Researcher: The target is a DUF2190 family protein: MALAYTVTLLEDHKGMTTPKSVGDEYVVDALVDVTSIVAAGSVIPASAFGLSSIHCACITGYDNANGVMPQIECSAAGLYESNTEVALMFTALDGTNATLANDANGGSVRMRVWGNL

The starting antibody Fv, numbered sequentially along each chain, is: VH: EVQLVESGGDLVKPGGSLKLSCAASGFTFSLSSMSWVRQTPDKRLEWVATINNDGSKTYYPDTVKGRFTISRDNAKNTLYLQMSSLKSEDTAMYYCTRPPHYGRSDRDYGPYWGQGTSVTVSS VL: NIMMTQSPSSLAVSAGEKVTMNCKSSQSLYERFLRRNALAWYQQKPGQSPKLLIYWASNRASGVPDRFTGSGSGTDFTLTISSVQTEDLAVYYCHQLDDDNRLTFGGGTKLEIK

Co-folded model of the target and the binder:
Amino acid sequence: MALAYTVTLLEDHKGMTTPKSVGDEYVVDALVDVTSIVAAGSVIPASAFGLSSIHCACITGYDNANGVMPQIECSAAGLYESNTEVALMFTALDGTNATLANDANGGSVRMRVWGNL
Amino acid sequence: EVQLVESGGDLVKPGGSLKLSCAASGFTFSLSSMSWVRQTPDKRLEWVATINNDGSKTYYPDTVKGRFTISRDNAKNTLYLQMSSLKSEDTAMYYCTRPPHYGRSDRDYGPYWGQGTSVTVSS
Amino acid sequence: NIMMTQSPSSLAVSAGEKVTMNCKSSQSLYERFLRRNALAWYQQKPGQSPKLLIYWASNRASGVPDRFTGSGSGTDFTLTISSVQTEDLAVYYCHQLDDDNRLTFGGGTKLEIK
């Protein structure tokens, strides 16, 4: 199996996709299209967002055409440190709480990500 | 209640073909990967094939690749295994299974197994 | 592919005795984002389909008696039956799902009573 995804950095009001300085951090908005998931964690590196590390990330929207909900996870070490990656987990919305199977289409996930250059 | 019911097992001659079916109920079939596992006469469990939830990807061990085809019909909640070029070593009890899914909850870890359908390949 | 090796292949004990059987995998079964070991133990009594005993290496499935204990992590796992009962006559398999959607089983440990 192979993870397949595309990260599209979203434009600001000037048409720019580069990370924006906000205080001592940098921020990007992104659309992440996951066409083939890894059920134990669809890993997206910080570099996919134009960052060297990720301090915080949140999901700001998702399509649910496949009847699933995305969630962001980090490893246990990542709970206490900045991360070089995050994982998307896709959970069925059918009451079972099962993770969507390997190679399923996870759909589109809109994210805001904070970190360092 | 999860139920998996296999059918189509038979006695066939070497080189023959056979199609197995598995009727599924009690879970959202179209969100789950499905597998065939066989148990040979020496009681070993051997993985035979896996298909993802929408049928776009299939997986086989080298022992059956090119001879067996897994497929599914999500409208009928049915899993299939088309077997061809059968050999005596394909003799086994064939189980339809829903493999374990990783989840954030322990509630429905699975896996689930049917009762099996017997395939004998003999001259 | 991940290989699963079980030992011993068979053993016979008297009722009431403690039994330990082992399962080794060729790669770690720890899933870092799930924070769990993806290892299960199955019991197959004569004439029956395999039945889940233990999931996530150490969690008993519903209805499984307390005498069954799973332990271990990474590549080395153990199933212990603290006081074997006559109804525990079965073959025991370890099992995990690898990341290629391939199901991998150990060769089994046959438990005989008496």

Modeller: All structures and outcomes here come from computation, not from experiment.

Researcher: The first trial combines VH Ser33Thr, VH Tyr102Leu and VL Phe33Tyr. The serine grazes target Ala101, and the tyrosine rests on target Ala39 and Ala40 while its backbone hydrogen-bonds to Thr99. The phenylalanine lies against target Val43, Glu73, Cys74, Ser75 and Ala87. What happens?

Modeller: Predicted binding is reduced, so the starting design stays. Threonine sits closer to target Ala101, but leucine only brushes the old tyrosine's partners. VL Tyr33 hydrogen-bonds to target Glu85 and keeps only the Val43 packing. Lost packing at both aromatic sites probably outweighs the gains.

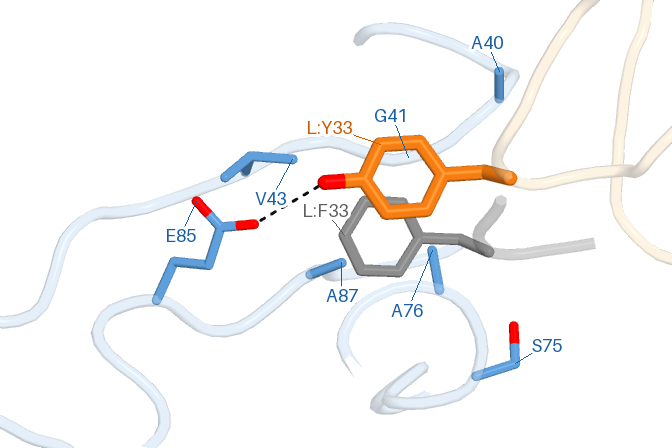
VL Phe33Tyr near target Val43, Glu85 and Ala87, with the old side chain gray, the new one orange and target residues blue. These views use one predicted model apiece and draw its polar contacts as dashes; the text goes by what most predictions agree on, which may be fewer bonds.

Researcher: What about VH Arg104Phe, VL Arg35Ser and VL Asp100Glu? Both arginines form salt bridges with target Glu73, the first also hydrogen-bonding to Gln71 and the second to the Cys74 backbone. The aspartate skims target Met1.

Modeller: Predicted affinity falls sharply. The variant has no reliable modelled placement, so its contacts are unknown. Removing both positive partners of target Glu73 is a plausible cause.

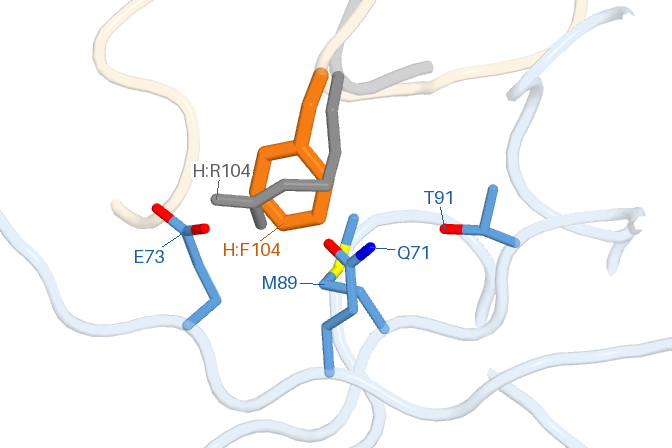
VH Arg104Phe with target Gln71, Glu73 and Met89.

Researcher: Next come VH Lys57Arg, VH Ser105Leu and VL Asp99Asn. On the target, the lysine pairs with Asp103 and hydrogen-bonds to Ser36, the serine brushes Asn97, and the aspartate contacts Met1.

Modeller: This variant ranks lower than the start. Its position on the target is uncertain, so contacts cannot explain the drop.

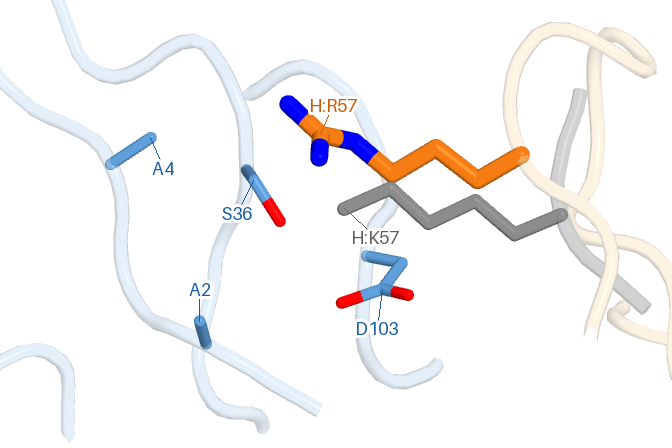
VH Lys57Arg with target Ser36 and Asp103.

Researcher: How do VH Leu31Ile, VH Asn52Leu and VL Leu34Met fare? The VH leucine touches target Leu100, the asparagine hydrogen-bonds to the target Asp103 backbone, and the VL leucine meets target Ala40 and Met89.

Modeller: Predicted binding is improved, and all three edits carry forward. VH Ile31 contacts target Ala92, VH Leu52 lies against target Asp103, and the methionine touches its neighbours only lightly. VH Tyr102 gains packing with target Thr99, and VL Asn101 bonds to the target Asn102 backbone. A better fit may compensate for salt bridges lost by VH Lys57 and VL Arg35, though no single edit can take the credit.

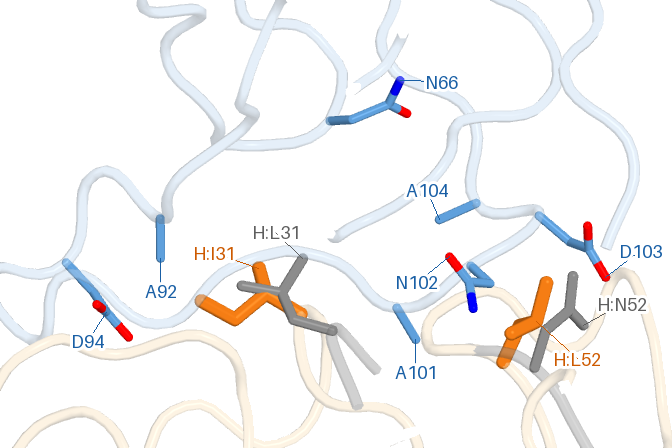
VH Leu31Ile and VH Asn52Leu with target Ala92, Asp94 and Asp103.

Researcher: On that design, consider VH His101Gln, VL Arg35Leu and VL Asn101Asp. The histidine rests on target Ala98, the arginine now just reaches target Cys74, and the asparagine has that bond to target Asn102.

Modeller: The set is predicted to be strongly deleterious. Glutamine keeps the Ala98 contact and leucine meets target Ser75 and Ala76, but the new aspartate sits close to target Asp103. Repulsion between these acids probably contributes, as may a lost backbone bond from VH Tyr102 to target Thr99.

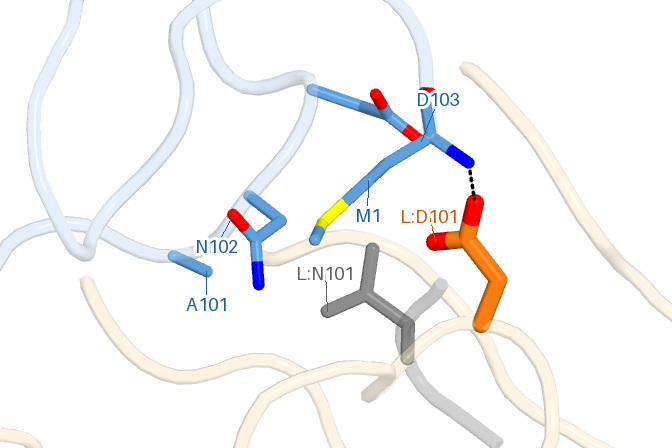
VL Asn101Asp with target Asn102 and Asp103.

Researcher: And VH Leu52Asn, VH Ser105Asn and VL Glu31Lys? The leucine contacts target Asp103, the serine has no consistent partner, and the glutamate leans on target Ala40.

Modeller: Predicted affinity decreases greatly. The restored VH Asn52 hardly reaches target Asp103, VH Asn105 finds no steady partner, and lysine keeps the Ala40 contact. Losing the leucine's packing or reversing a charge may matter, but VL Asp100 gains contact with target Asn102, and the size of the drop is unexplained.

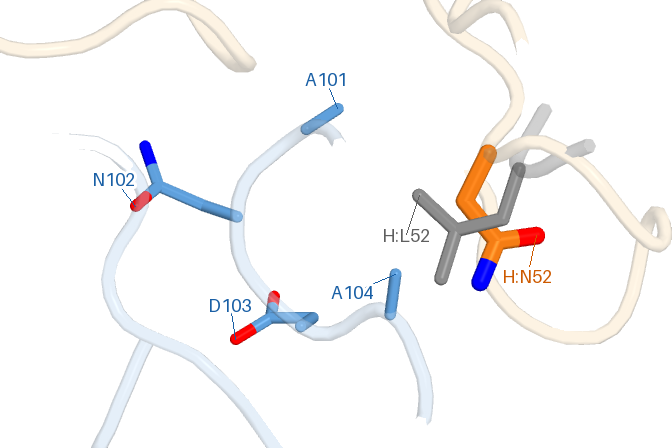
VH Leu52Asn with target Asn102, Asp103 and Ala104.

Researcher: Take VH Asn53Asp, VH His101Asp and VL Arg32Lys. On the target, the asparagine grazes Leu100 and Ala104, the histidine touches Ala98, and the arginine forms a salt bridge with Glu85.

Modeller: It ranks lower than the best design so far. VH Asp53 gains a hydrogen bond to target Asn66 and the other two positions keep their contacts, while VL Phe33 loses target Glu73. Adding two acids against an already acidic surface may be unfavorable.

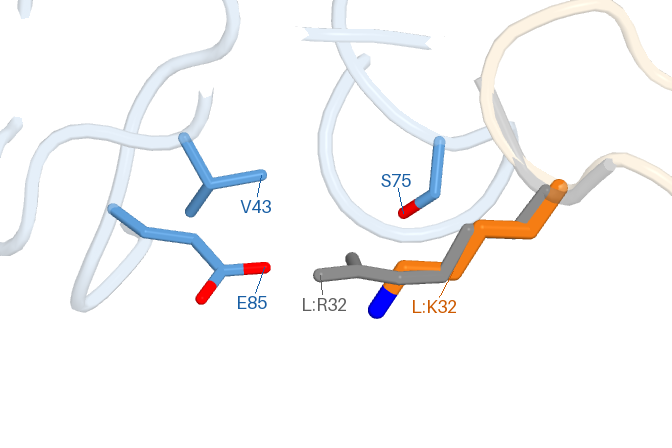
VL Arg32Lys with target Val43, Ser75 and Glu85.

Researcher: What follows from Arg32His, Asp100Asn and Asn101Ala, all in VL? The arginine pairs with target Glu85, while the aspartate and asparagine hydrogen-bond to the target backbone at Met1 and Asn102, respectively.

Modeller: Predicted binding is reduced. Histidine lies against target Ser75 without the salt bridge, and alanine only skims target Asp103. VL Asn100 contacts target Ala101 and takes over the Asn102 backbone bond, which perhaps fails to make up for the missing charge pair.

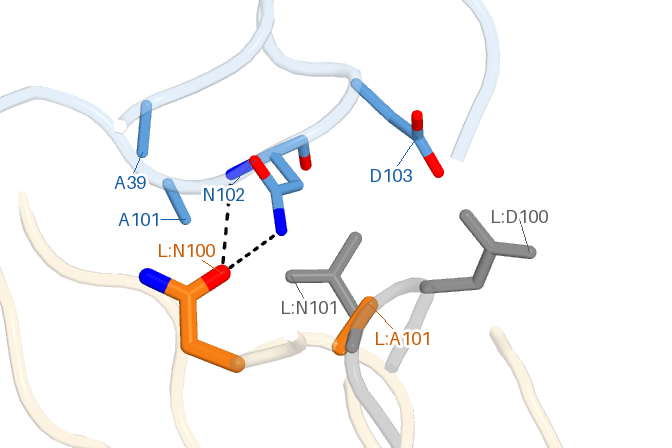
VL Asp100Asn and VL Asn101Ala near target Ala101, Asn102 and Asp103, with the old binder overlaid on the new pose.

Researcher: Now VH Leu52Tyr, VL Arg32Ser and VL Phe33Pro. The leucine meets target Asp103, the arginine pairs with target Glu85, and the phenylalanine covers the patch around target Val43 and Ala87.

Modeller: Predicted affinity falls steeply, and no dependable arrangement of the complex emerges. The edits remove a charge and a well-seated ring, while proline may distort the loop and tyrosine may crowd its site. Any of these could contribute.

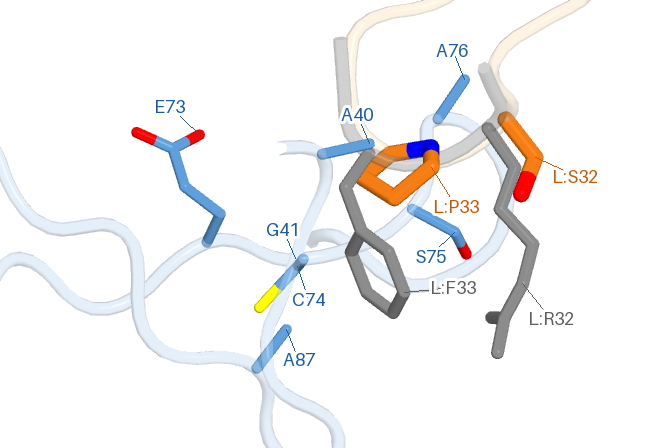
VL Phe33Pro and VL Arg32Ser, overlaid on the earlier design's pose, near target Glu73, Ser75 and Ala87.

Researcher: How about VH Ile31Arg, VH Tyr102Phe and VL Glu31Phe? On the target, the isoleucine touches Ala92, the tyrosine Ala39, Ala40 and Thr99, and the glutamate Ala40.

Modeller: Together they are predicted to be deleterious. Arginine reaches target Gly67 and the Asn66 backbone instead. VH Phe102 holds only target Thr99, and VL Phe31 keeps target Ala40. Lost packing against the alanines from VH might outweigh the new hydrogen bonds.

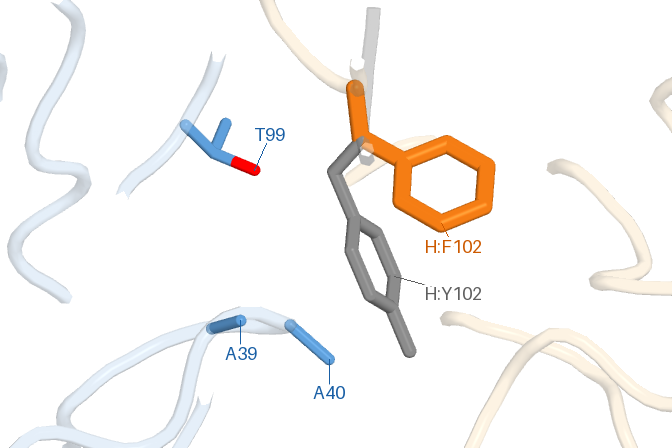
VH Tyr102Phe with target Ala39, Ala40 and Thr99.

Researcher: Consider Lys57Arg, Tyr102His and Arg104Lys, all in VH. The lysine touches target Asp103 without a salt bridge, the tyrosine sits on target Ala39, Ala40 and Thr99, and the arginine pairs with target Glu73.

Modeller: Predicted affinity rises, and these edits join the best design so far. VH Arg57 forms a salt bridge with target Asp103. Histidine keeps target Ala39 and Thr99, including the backbone bond, and VH Lys104 both lies against and pairs with target Glu73. VL Asp98 and VL Asp100 also gain bonds to target Asn102. Engaging both acids probably helps, although Lys57Arg also appears in the lower-ranking third trial, so its own effect is unclear.

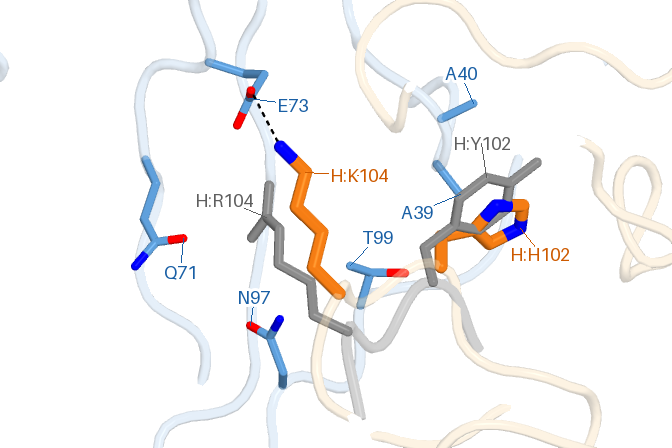
VH Tyr102His and VH Arg104Lys with target Ala39, Glu73 and Thr99.

Researcher: From there, what do VH His101Val, VL Met34Trp and VL Asn101Trp do? The histidine contacts target Ala98, the methionine contacts target Met89, and the asparagine hydrogen-bonds to target Asn102 and Asp103.

Modeller: The variant ranks far lower. Valine keeps Ala98, VL Trp34 covers target Ala40 and Met89, and VL Trp101 bonds to target Asp103 but not Asn102. Target Glu73 loses its salt bridge with VH Lys104 and its contact with VL Phe33, suggesting that the bulky rings displace neighbouring loops.

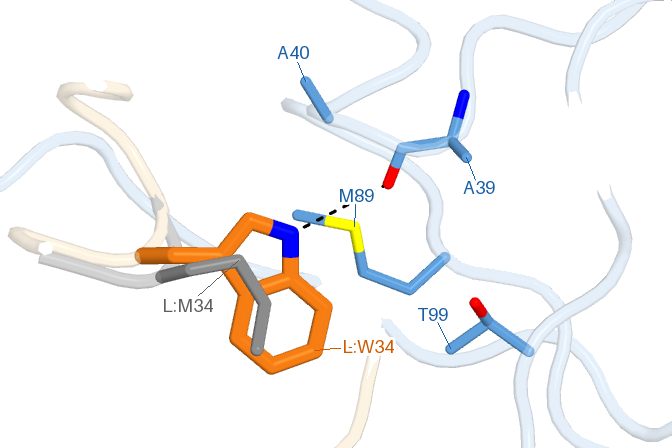
VL Met34Trp with target Ala40 and Met89.

Researcher: Next are Leu52Phe, Arg57Phe and Tyr59Ser in VH. All three existing residues press against target Asp103, with the arginine adding a salt bridge and the tyrosine a hydrogen bond.

Modeller: Predicted binding is greatly reduced. The modelled complex is too uncertain to show contacts, but stripping that acid of a countercharge and a hydrogen-bond donor is a likely cause.

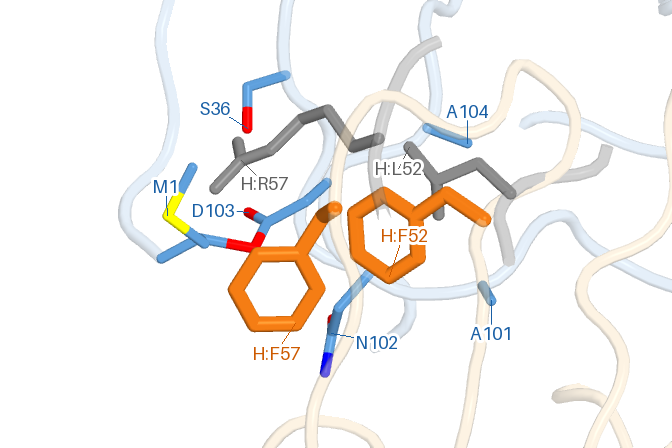
VH Leu52Phe and VH Arg57Phe with target Ser36 and Asp103.

Researcher: And VH Leu52Tyr with VL Asp100Arg and VL Asn101Trp? The leucine lies on target Asp103, the aspartate touches target Ala101 and bonds to Asn102, and the asparagine bonds to target Asn102 and Asp103.

Modeller: There is a large decrease in predicted affinity, again without a trustworthy placement. Three larger side chains around one short target segment may crowd it and break its hydrogen bonds.

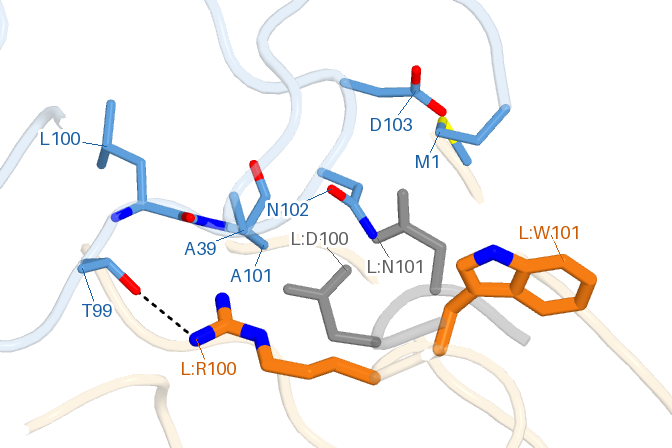
VL Asp100Arg and VL Asn101Trp with target Ala101, Asn102 and Asp103.

Researcher: What about VH Tyr59Ala, VL Phe33Asn and VL Asp100Arg? On the target, the tyrosine bonds to Asp103, the phenylalanine covers Val43, Glu73 and Ala87, and the aspartate holds Ala101 and Asn102.

Modeller: These edits are predicted to be strongly deleterious. Alanine has no lasting contact, VL Asn33 trades the ring's packing for a bond from its backbone to target Ser75, and arginine rests on target Met1. Giving up three sets of contacts probably explains the result.

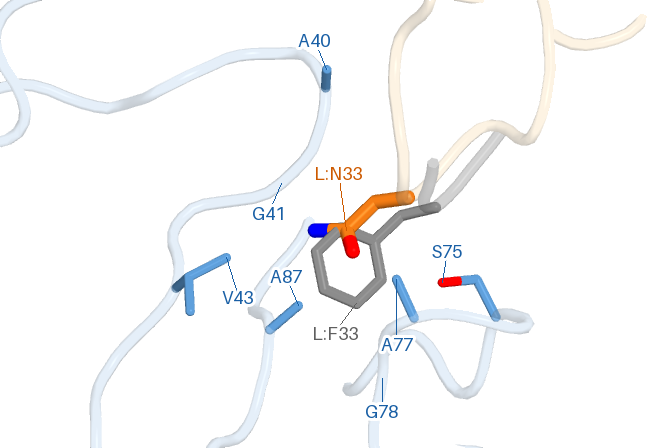
VL Phe33Asn with target Val43, Ser75 and Ala87.

Researcher: Which design is best overall?

Modeller: The one from trial eleven, carrying VH Leu31Ile, Asn52Leu, Lys57Arg, Tyr102His and Arg104Lys, plus VL Leu34Met. It ranks far higher than the start, with moderate confidence in its predicted interface.

Its sequence is: VH: EVQLVESGGDLVKPGGSLKLSCAASGFTFSISSMSWVRQTPDKRLEWVATILNDGSRTYYPDTVKGRFTISRDNAKNTLYLQMSSLKSEDTAMYYCTRPPHHGKSDRDYGPYWGQGTSVTVSS VL: NIMMTQSPSSLAVSAGEKVTMNCKSSQSLYERFMRRNALAWYQQKPGQSPKLLIYWASNRASGVPDRFTGSGSGTDFTLTISSVQTEDLAVYYCHQLDDDNRLTFGGGTKLEIK

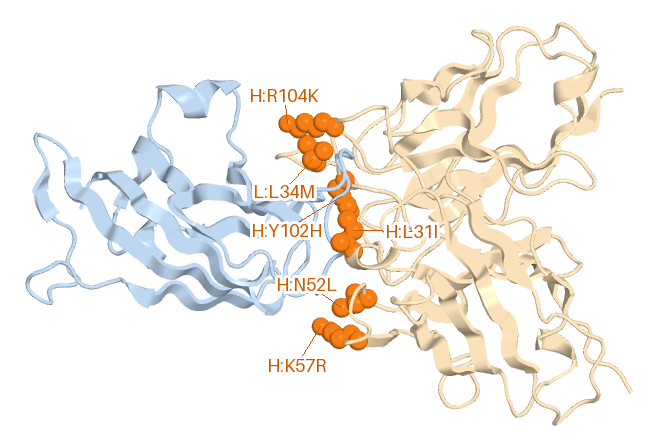
The whole final complex, with the target pale blue, the binder pale orange and side chains that differ from the start as orange spheres.

Researcher: What does this target want from a binder?

Modeller: The predictions favor positive partners for its acids: VH Arg57 for target Asp103, VH Lys104 for target Glu73, and VL Arg32 for target Glu85. Around target Asn102 and Asp103, they favor hydrogen bonding from VH Tyr59, VL Asp100 and VL Asn101, beside a medium-sized aliphatic residue, VH Leu52. Packing comes from VL Phe33 on target Val43 and Ala87, VH Ile31 on target Ala92, and a polar ring, VH His102, on target Ala39 and Thr99.

They disfavor replacing VL Phe33 or VH Tyr59, removing those positive charges, or placing an acid at VL 101. Extra bulk also fares poorly: aromatics at VH 52, arginine at VL 100, and tryptophan at VL 34 or 101. Because every trial changes three residues together, each single-position preference remains an inference.